The site posed a mixed chemical problem. On the target, an HPt domain-containing protein from Paraglaciecola, an N-terminal loop offered polar side chains and exposed backbone beside greasy residues, some on neighboring helices. A binder had to cover nonpolar surface while satisfying the hydrogen-bonding groups it buried.

Target sequence: MNQDPIIFDVGFALRQFSGNESLLVKMLGKFNEQYQGVEETLVSDIRLQNLDAVRQQVHTIKGVSGNLGMIALHQASRDFEAKIKSEAPETLNCNQYISVLKQTLTMTNEYANTVQSADAATSNAAQGEVNPQGKQELLKALKRNEFITPDKLEQYIRDCALDNDTQSALRNAIDDLDYPAAIALLE

Starting nanobody: QVQLQESGGGLVMTGGSLRLSCAVSGRNFVLVEMAWFRQAPGKEREFVSGMNLITDTTYSADSVKDRFTISRDKTKNTVYLQMNSLKPEDTAVYYCAATLVFRLNPSPLPEQYDYWGQGTQVTVSS

Computed backbone of the complex, before any changes:
């Protein structure tokens, strides 16, 4: 029985970001931007026998991929780094490493797009029309001095379509139980 | 917390068809792989068919690949197993499973799945 290698361990990656899926997606985007097209650099450096540059690049990718849960790429980076140290420069071949790198970039980008599409669908369901019921429910709870759990607060914030500064001020006011301040932020 | 609930099992004659459903609820994360497993009396739980929910890539065990089809409905958070041309050998409890580990093809190993349903009985009579 054969099992494909793990391209991306999402559970591990989410734990690295304390469950913050949006931050994980942002970091995947930075990884994809950083390493888009890096195969051309690697091929050129090998052809020019700039093997210290190749090793340093692969070593950096090894560390980043390990932190992001990119298991196949991490393992391939470790293996390729060892080959750079032990094989003659004229026999060094990066084709398999580049294949794993491209697969990782493609599939983690597809994951990020799927998360963003799911977020957009949720936002459109709540925000495709400003959700006046969500804002009114929050105002009603605040005026009645009802306890607002952190989970319920985040649901309200998603429904209200507030800018980031207002969201932060609202969270702080409610965490401090300063409901008059929270109401003032919502008018 | 993720909860999986299978439905659609039952009794069917050899050659018949059934469609199993797996409803997903309580999800706080995008799930990345889901699969159907089955367990016949006295046997180990075995892989039937799986789906990568990011790429929609599917993979099925050789014994069922021409007869069973996994699919999903994104709007209902539901994964399906369409079972055609059923044989007595397909008699088992069918389980759906899910994981946050992303591979090109879904894993056939039960220990790779983090979430499991309670199972639905499928019985195929002669």
């Amino acid at each position: 029985m054969n099992q494909d290698p793990i391209i991306f361990d999402v559970g591990f990656a989410l734990r690295q970001f304390s469950g913050n899926e949006s931050l994980l997606v942002k970091m995947l985007g930075k990884f994809n931007e950083q390493y888009q097209g890096v195969e051309e650099t690697l091929v050129s450096d090998i052809r020019l026998q700039n093997l210290d540059a190749v090793r340093q690049q692969v070593h950096t990718i090894k560390g980043v991929s390990g932190n992001l849960g990119m298991i196949a790429l991490h393992q391939a980076s470790r293996d390729f780094e060892a080959k750079i140290k032990s094989e003659a420069p004229e026999t060094l071949n990066c084709n398999q490493y580049i294949s794993v790198l491209k697969q990782t970039l493609t599939m983690t980008n597809e994951y990020a797009n799927t998360v963003q599409s799911a977020d957009a669908a949720t936002s459109n369901a709540a925000q495709g029309e400003v959700n006046p019921q969500g804002k009114q429910e929050l105002l009603k709870a605040l005026k009645r001095n009802e306890f607002i759990t952190p989970d319920k607060l985040e649901q309200y914030i998603r429904d209200c379509a507030l800018d980031n500064d207002t969201q932060s001020a609202l969270r702080n006011a409610i965490d401090d139980l300063d409901y008059p301040a929270a109401i003032a932020l919502l008018e | 917390q993720v909860q999986l609930q299978e439905s659609g099992g039952g009794l069917v004659m050899t050659g018949g068809s059934l469609r199993l459903s797996c409803a997903v609820s309580g999800r706080n994360f995008v799930l990345v792989e889901m699969a159907w497993f089955r367990q016949a009396p006295g046997k180990e739980r075995e892989f039937v068919s799986g789906m990568n929910l990011i790429t929609d890539t599917t993979y099925s065990a050789d014994s069922v690949k021409d007869r069973f089809t996994i699919s999903r409905d994104k709007t209902k958070n539901t994964v399906y197993l369409q079972m055609n041309s059923l044989k007595p050998e397909d008699t088992a409890v069918y389980y759906c499973a899910a994981t946050l580990v992303f591979r090109l093809n879904p894993s056939p190993l039960p220990e790779q799945y983090d979430y499991w349903g309670q199972g639905t009985q499928v019985t195929v009579s002669s």

Both chains were numbered sequentially, not by an antibody scheme. All structures and effects on binding were computed, and none was tested experimentally.

In the starting model, the binder's CDR3 ran along the target's N-terminal loop, while CDR1 and CDR2 rested on the helices. Each design was made from, and compared with, the best so far, called the parent sequence.

## Design 1: position 107

Our calculations indicated that serine 107 to asparagine strongly disfavored complex formation. In CDR3, Ser107 had hydrogen-bonded to target Gln3; with asparagine, no reliable complex emerged. The longer amide may not have fitted a spacing suited to a short hydroxyl. The starting sequence remained the parent.

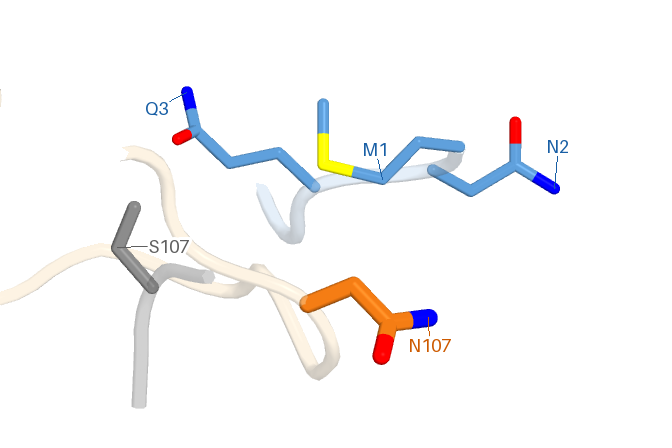
Serine 107 to asparagine, laid onto the parent's pose near target Met1, Asn2 and Gln3, with the old side chain gray, the new one orange and target residues blue. Dashes in these pictures mark polar contacts in a single prediction; the text follows the consensus of the predictions, so the two can differ.

## Design 2: position 112

With glutamine 112 changed to tyrosine, the binder was predicted to be far inferior. This CDR3 glutamine had only grazed target Gln3, and the variant could not be placed with confidence. So faint a contact explained little, though the ring may have crowded the loop. The change was dropped.

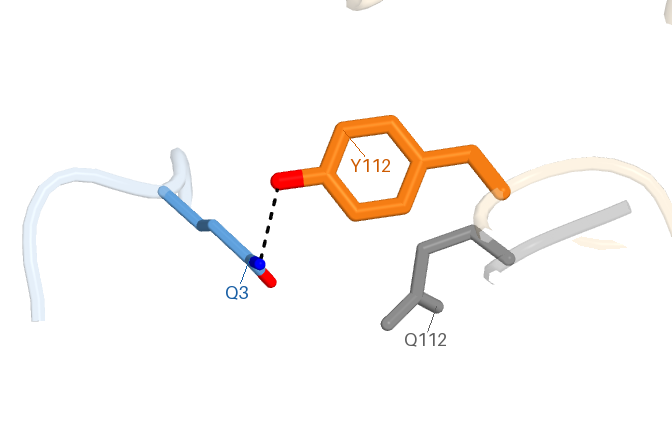
Glutamine 112 to tyrosine, beside target Gln3.

## Design 3: position 105

Asparagine 105 to phenylalanine was annotated as a much worse binder in prediction. Asn105, in CDR3, had lain against target Asp4 and hydrogen-bonded to it through both backbone and side chain. The variant's position was uncertain, plausibly because a phenyl ring cannot replace an amide as a partner for aspartate. Asn105 stayed.

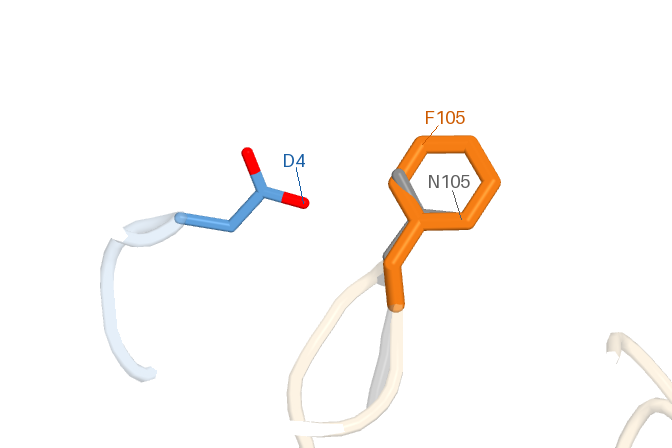
Asparagine 105 to phenylalanine, beside target Asp4.

## Design 4: position 32

Our calculations indicated that valine 32 to leucine favored complex formation. Val32, in CDR1, had rested on target Tyr111, whereas leucine held no lasting contact. Instead, binder Leu31 settled against target Tyr111, Thr114 and Val115. Binder Phe29 left target Leu14, and binder Val30 lost its backbone hydrogen bond to target Glu21 and its contact with Val115. The gain therefore seemed indirect, with a shifted CDR1 presenting Leu31 to a largely nonpolar patch. This became the parent sequence.

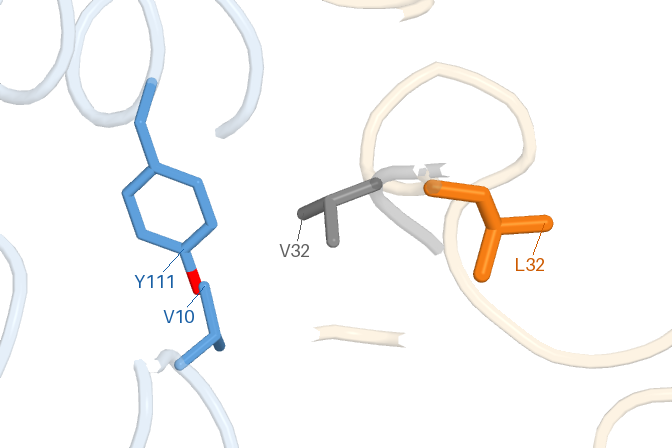
Valine 32 to leucine, with target Val10 and Tyr111.

## Design 5: position 103

With arginine 103 changed to tyrosine, the binder was expected to be greatly inferior. This CDR3 arginine had stretched across target Gln3, Asp4, Pro5 and Ile6, hydrogen-bonding to the Asp4 backbone. Tyrosine gave no dependable binding mode, perhaps because a rigid ring could not follow the same path. The parent was kept.

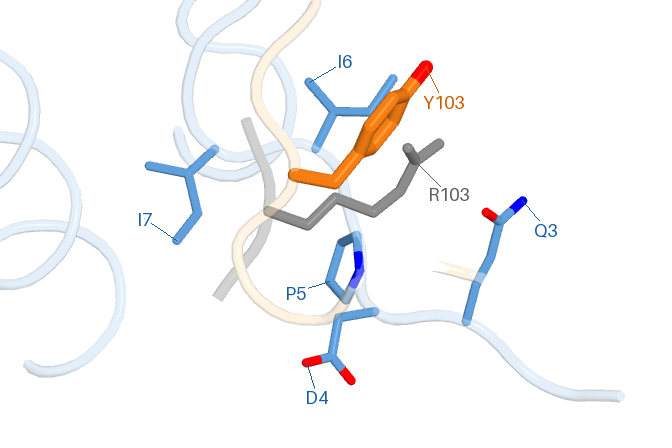
Arginine 103 to tyrosine, laid onto the parent's pose along target Gln3 through Ile7.

## Design 6: position 102

The computed verdict on phenylalanine 102 to tryptophan was a much worse binder. Phe102, in CDR3, had paired its backbone with those of target Ile7 and Phe8, its ring lying against target Val10 and Met107. The variant found no convincing fit; the larger indole may have pushed the paired backbones apart. It was set aside.

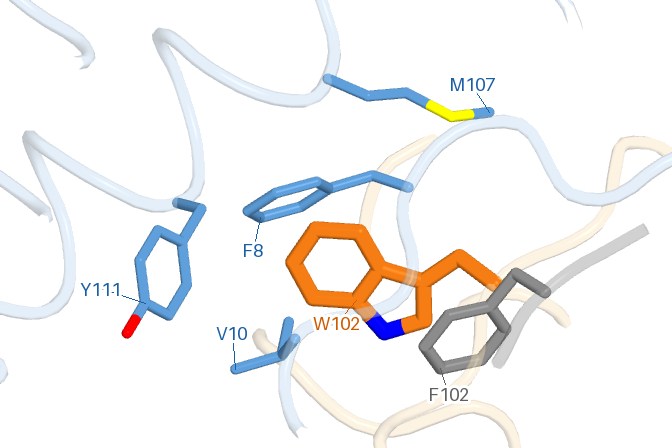
Phenylalanine 102 to tryptophan, among target Phe8, Val10, Met107 and Tyr111.

## Design 7: position 103

Our calculations indicated that arginine 103 to phenylalanine strongly disfavored the complex. As with tyrosine, arginine's hold on target Gln3 through Ile6 gave way to an uncertain placement. Together, the two rings suggested a need for a long, flexible hydrogen-bond donor. Arg103 was retained.

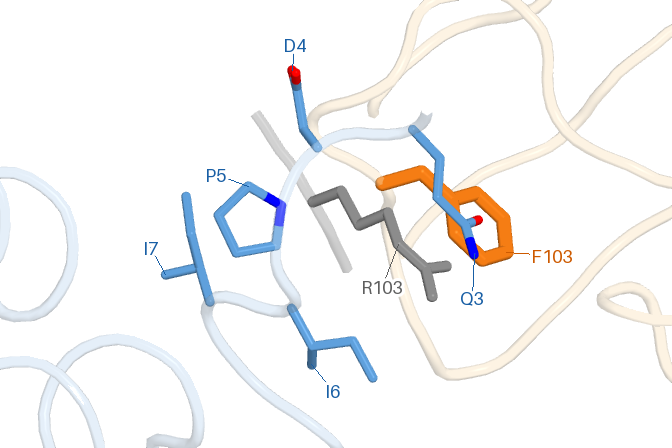
Arginine 103 to phenylalanine, laid onto the parent's pose along target Gln3 through Ile7.

## Design 8: position 27

With arginine 27 changed to serine, the binder was predicted to be far inferior. Arg27, in CDR1, had made no persistent target contact, yet the variant could not be docked reliably. The contacts did not explain this, although losing a positive charge near an acidic target may have mattered. The parent stood.

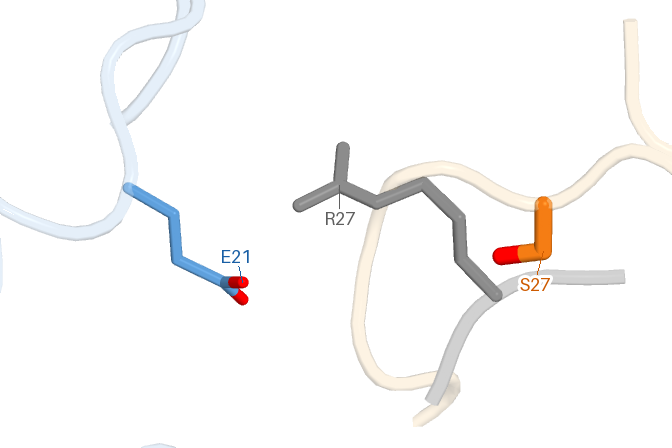
Arginine 27 to serine, with target Glu21.

## Design 9: position 101

Valine 101 to phenylalanine was marked as a much worse predicted binder. In CDR3, Val101 had nestled against target Ile6, and its replacement left the complex poorly defined. Compact, branched valine suits an extended backbone, and a ring was possibly too bulky here. The change was discarded.

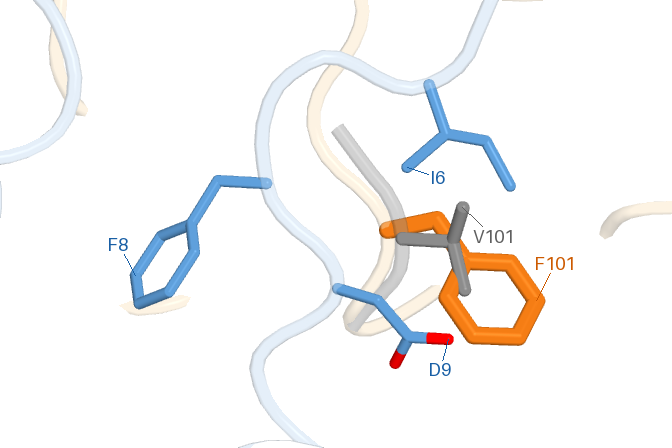
Valine 101 to phenylalanine, near target Ile6, Phe8 and Asp9.

## Design 10: position 109

Our calculations indicated that leucine 109 to glycine heavily disfavored association. Leu109 had leaned on target Gln3, and no trustworthy arrangement appeared without it. Glycine removed that side chain and may also have loosened CDR3. The leucine stayed.

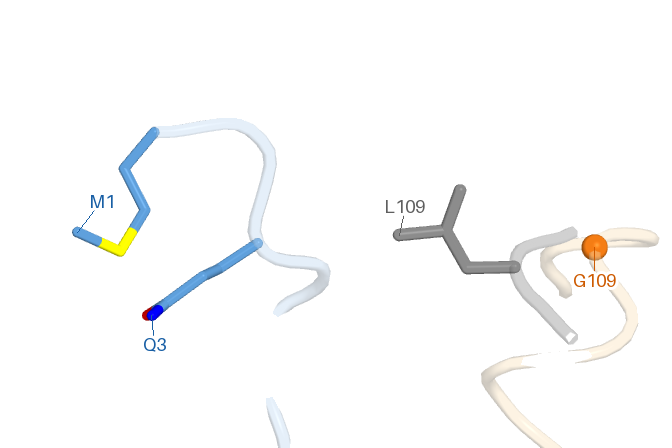
Leucine 109 to glycine, near target Met1 and Gln3.

## Design 11: position 104

With leucine 104 changed to methionine, the binder was expected to be about equivalent. In CDR3, Leu104 had only brushed target Asp4, Pro5, Ile7 and Gln103. Methionine made firmer contact with Gln103, but binder Leu109 came off target Gln3, so gain and loss may have canceled. The parent was unchanged.

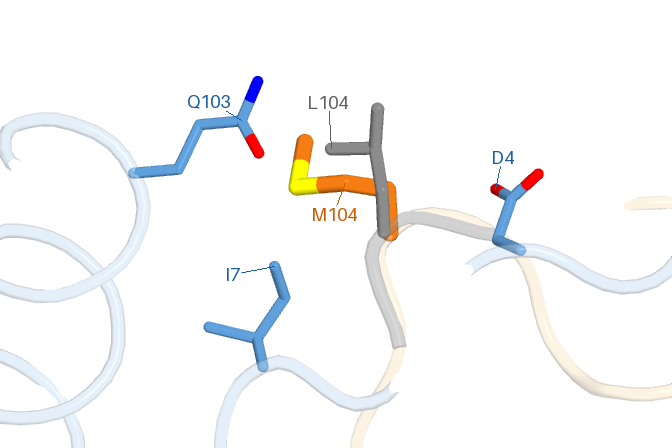
Leucine 104 to methionine, near target Asp4, Ile7 and Gln103.

## Design 12: position 102

The prediction for phenylalanine 102 to proline read as a much worse binder, with no credible complex. Proline lacks both the backbone NH used in pairing with the target's Ile7–Phe8 stretch and a ring able to reach target Val10 and Met107. Taken with tryptophan, this suggested that side-chain fit and backbone geometry both mattered. Phe102 was kept.

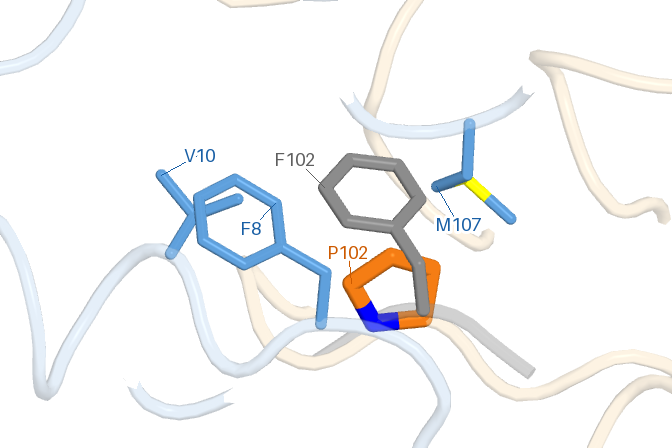
Phenylalanine 102 to proline, among target Phe8, Val10 and Met107.

## Design 13: position 104

Our calculations indicated that leucine 104 to alanine favored complex formation. Like leucine, alanine only skimmed target Asp4, Ile7 and Gln103, and the faint touch on Pro5 disappeared. No new contact explained the gain. Since similarly sized methionine had been neutral, shedding bulk may have eased the loop's fit. This became the parent sequence.

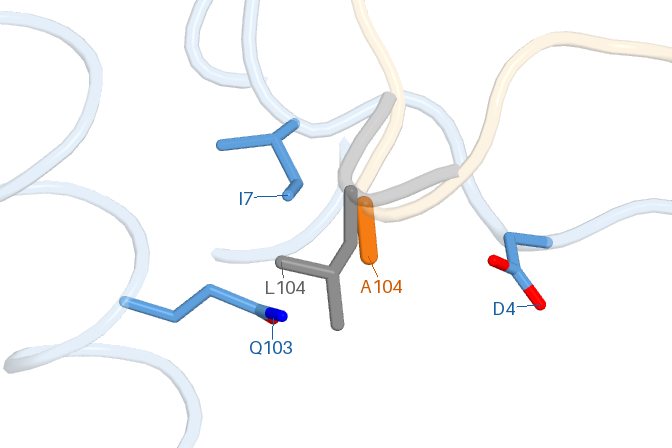
Leucine 104 to alanine, with the old binder laid onto the new pose near target Asp4, Ile7 and Gln103.

## Design 14: position 108

With proline 108 changed to arginine, the binder was predicted to be far inferior. Pro108, in CDR3, had lightly touched target Met1 and Asn2. Arginine lay against Asn2 and hydrogen-bonded to its backbone, so contacts alone did not explain the decline. Proline's rigidity may have been worth more than the added bond. The change was not kept.

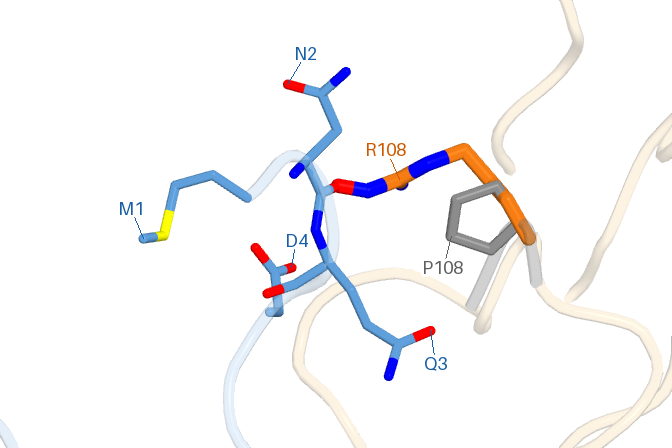
Proline 108 to arginine, beside target Met1 through Asp4.

## Design 15: positions 29 and 53

Phenylalanine 29 to valine, together with leucine 53 to histidine, was annotated as a better predicted binder. Position 29, in CDR1, had no stable target contact before or after. In CDR2, histidine just reached target Met107 and Glu110, where leucine had held no contact. Elsewhere, binder Arg27 gained a hydrogen bond to target Tyr111, and binder Thr55 left target Met107. The loops may have settled more favorably, but neither change could be credited alone. Both entered the parent sequence.

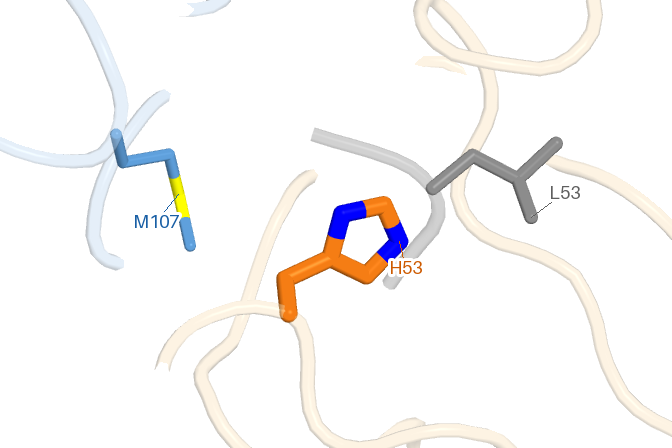
Leucine 53 to histidine, with the old binder laid onto the new pose near target Met107.

## Design 16: position 26

Our calculations indicated that glycine 26 to alanine disfavored complex formation. Neither residue kept contact with the target, but neighboring binder Arg27 lost its hydrogen bond to target Tyr111. Glycine may have allowed a CDR1 backbone shape that aimed the arginine. The parent was retained.

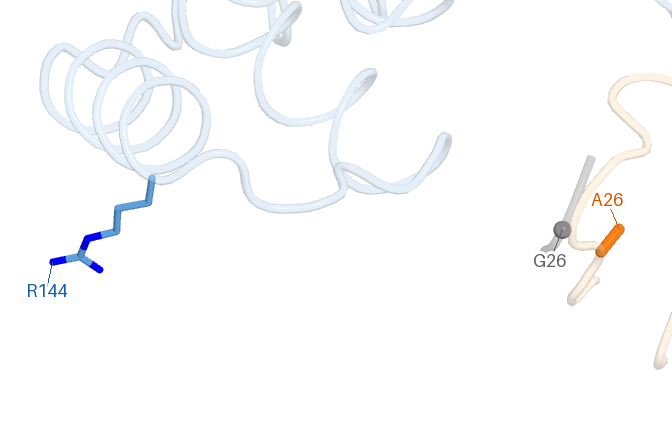
Glycine 26 to alanine, with target Arg144.

## The resulting nanobody

Design 15 was the best overall, carrying Val29, Leu32, His53 and Ala104. Its interface was modeled with confidence, and it was predicted to bind far better than the start.

Final sequence: QVQLQESGGGLVMTGGSLRLSCAVSGRNVVLLEMAWFRQAPGKEREFVSGMNHITDTTYSADSVKDRFTISRDKTKNTVYLQMNSLKPEDTAVYYCAATLVFRANPSPLPEQYDYWGQGTQVTVSS

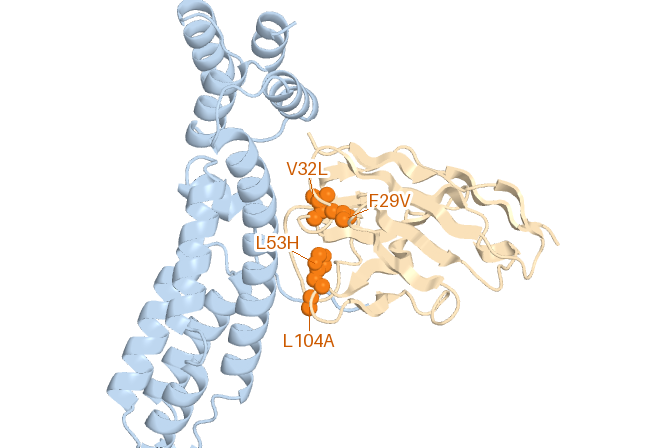
The final complex, with the target pale blue, the binder pale orange and side chains that differ from the start as orange spheres.

## What the predictions favored

CDR3 carried the core of the interface. Binder Leu100 and Phe102 paired backbones with target Val10, Ile7 and Phe8. The predictions favored compact valine at binder position 101 against target Ile6, and phenylalanine at 102 against target Phe8, Val10 and Met107. Around target Gln3 and Asp4, they favored the binder's polar set: long Arg103, the Asn105 amide, small Ser107 and Gln112. Rigid Pro108, Leu109 and a small residue at 104 appeared to support that loop.

On the target's helices, binder Leu31 covered Tyr111, Thr114 and Val115, while binder Arg27 hydrogen-bonded to Tyr111 and formed a salt bridge with Glu21, with glycine preferred just before it. Binder Ile54 met target Gln103, and binder Phe47 and Tyr59 lay against target Met1.

The predictions argued against new or larger aromatic rings at the CDR3 positions tried, proline in the paired backbone, and trimming Arg27 or Leu109. The computed gains came from modest changes beside the main contacts, leaving the CDR3 hydrogen bonds intact.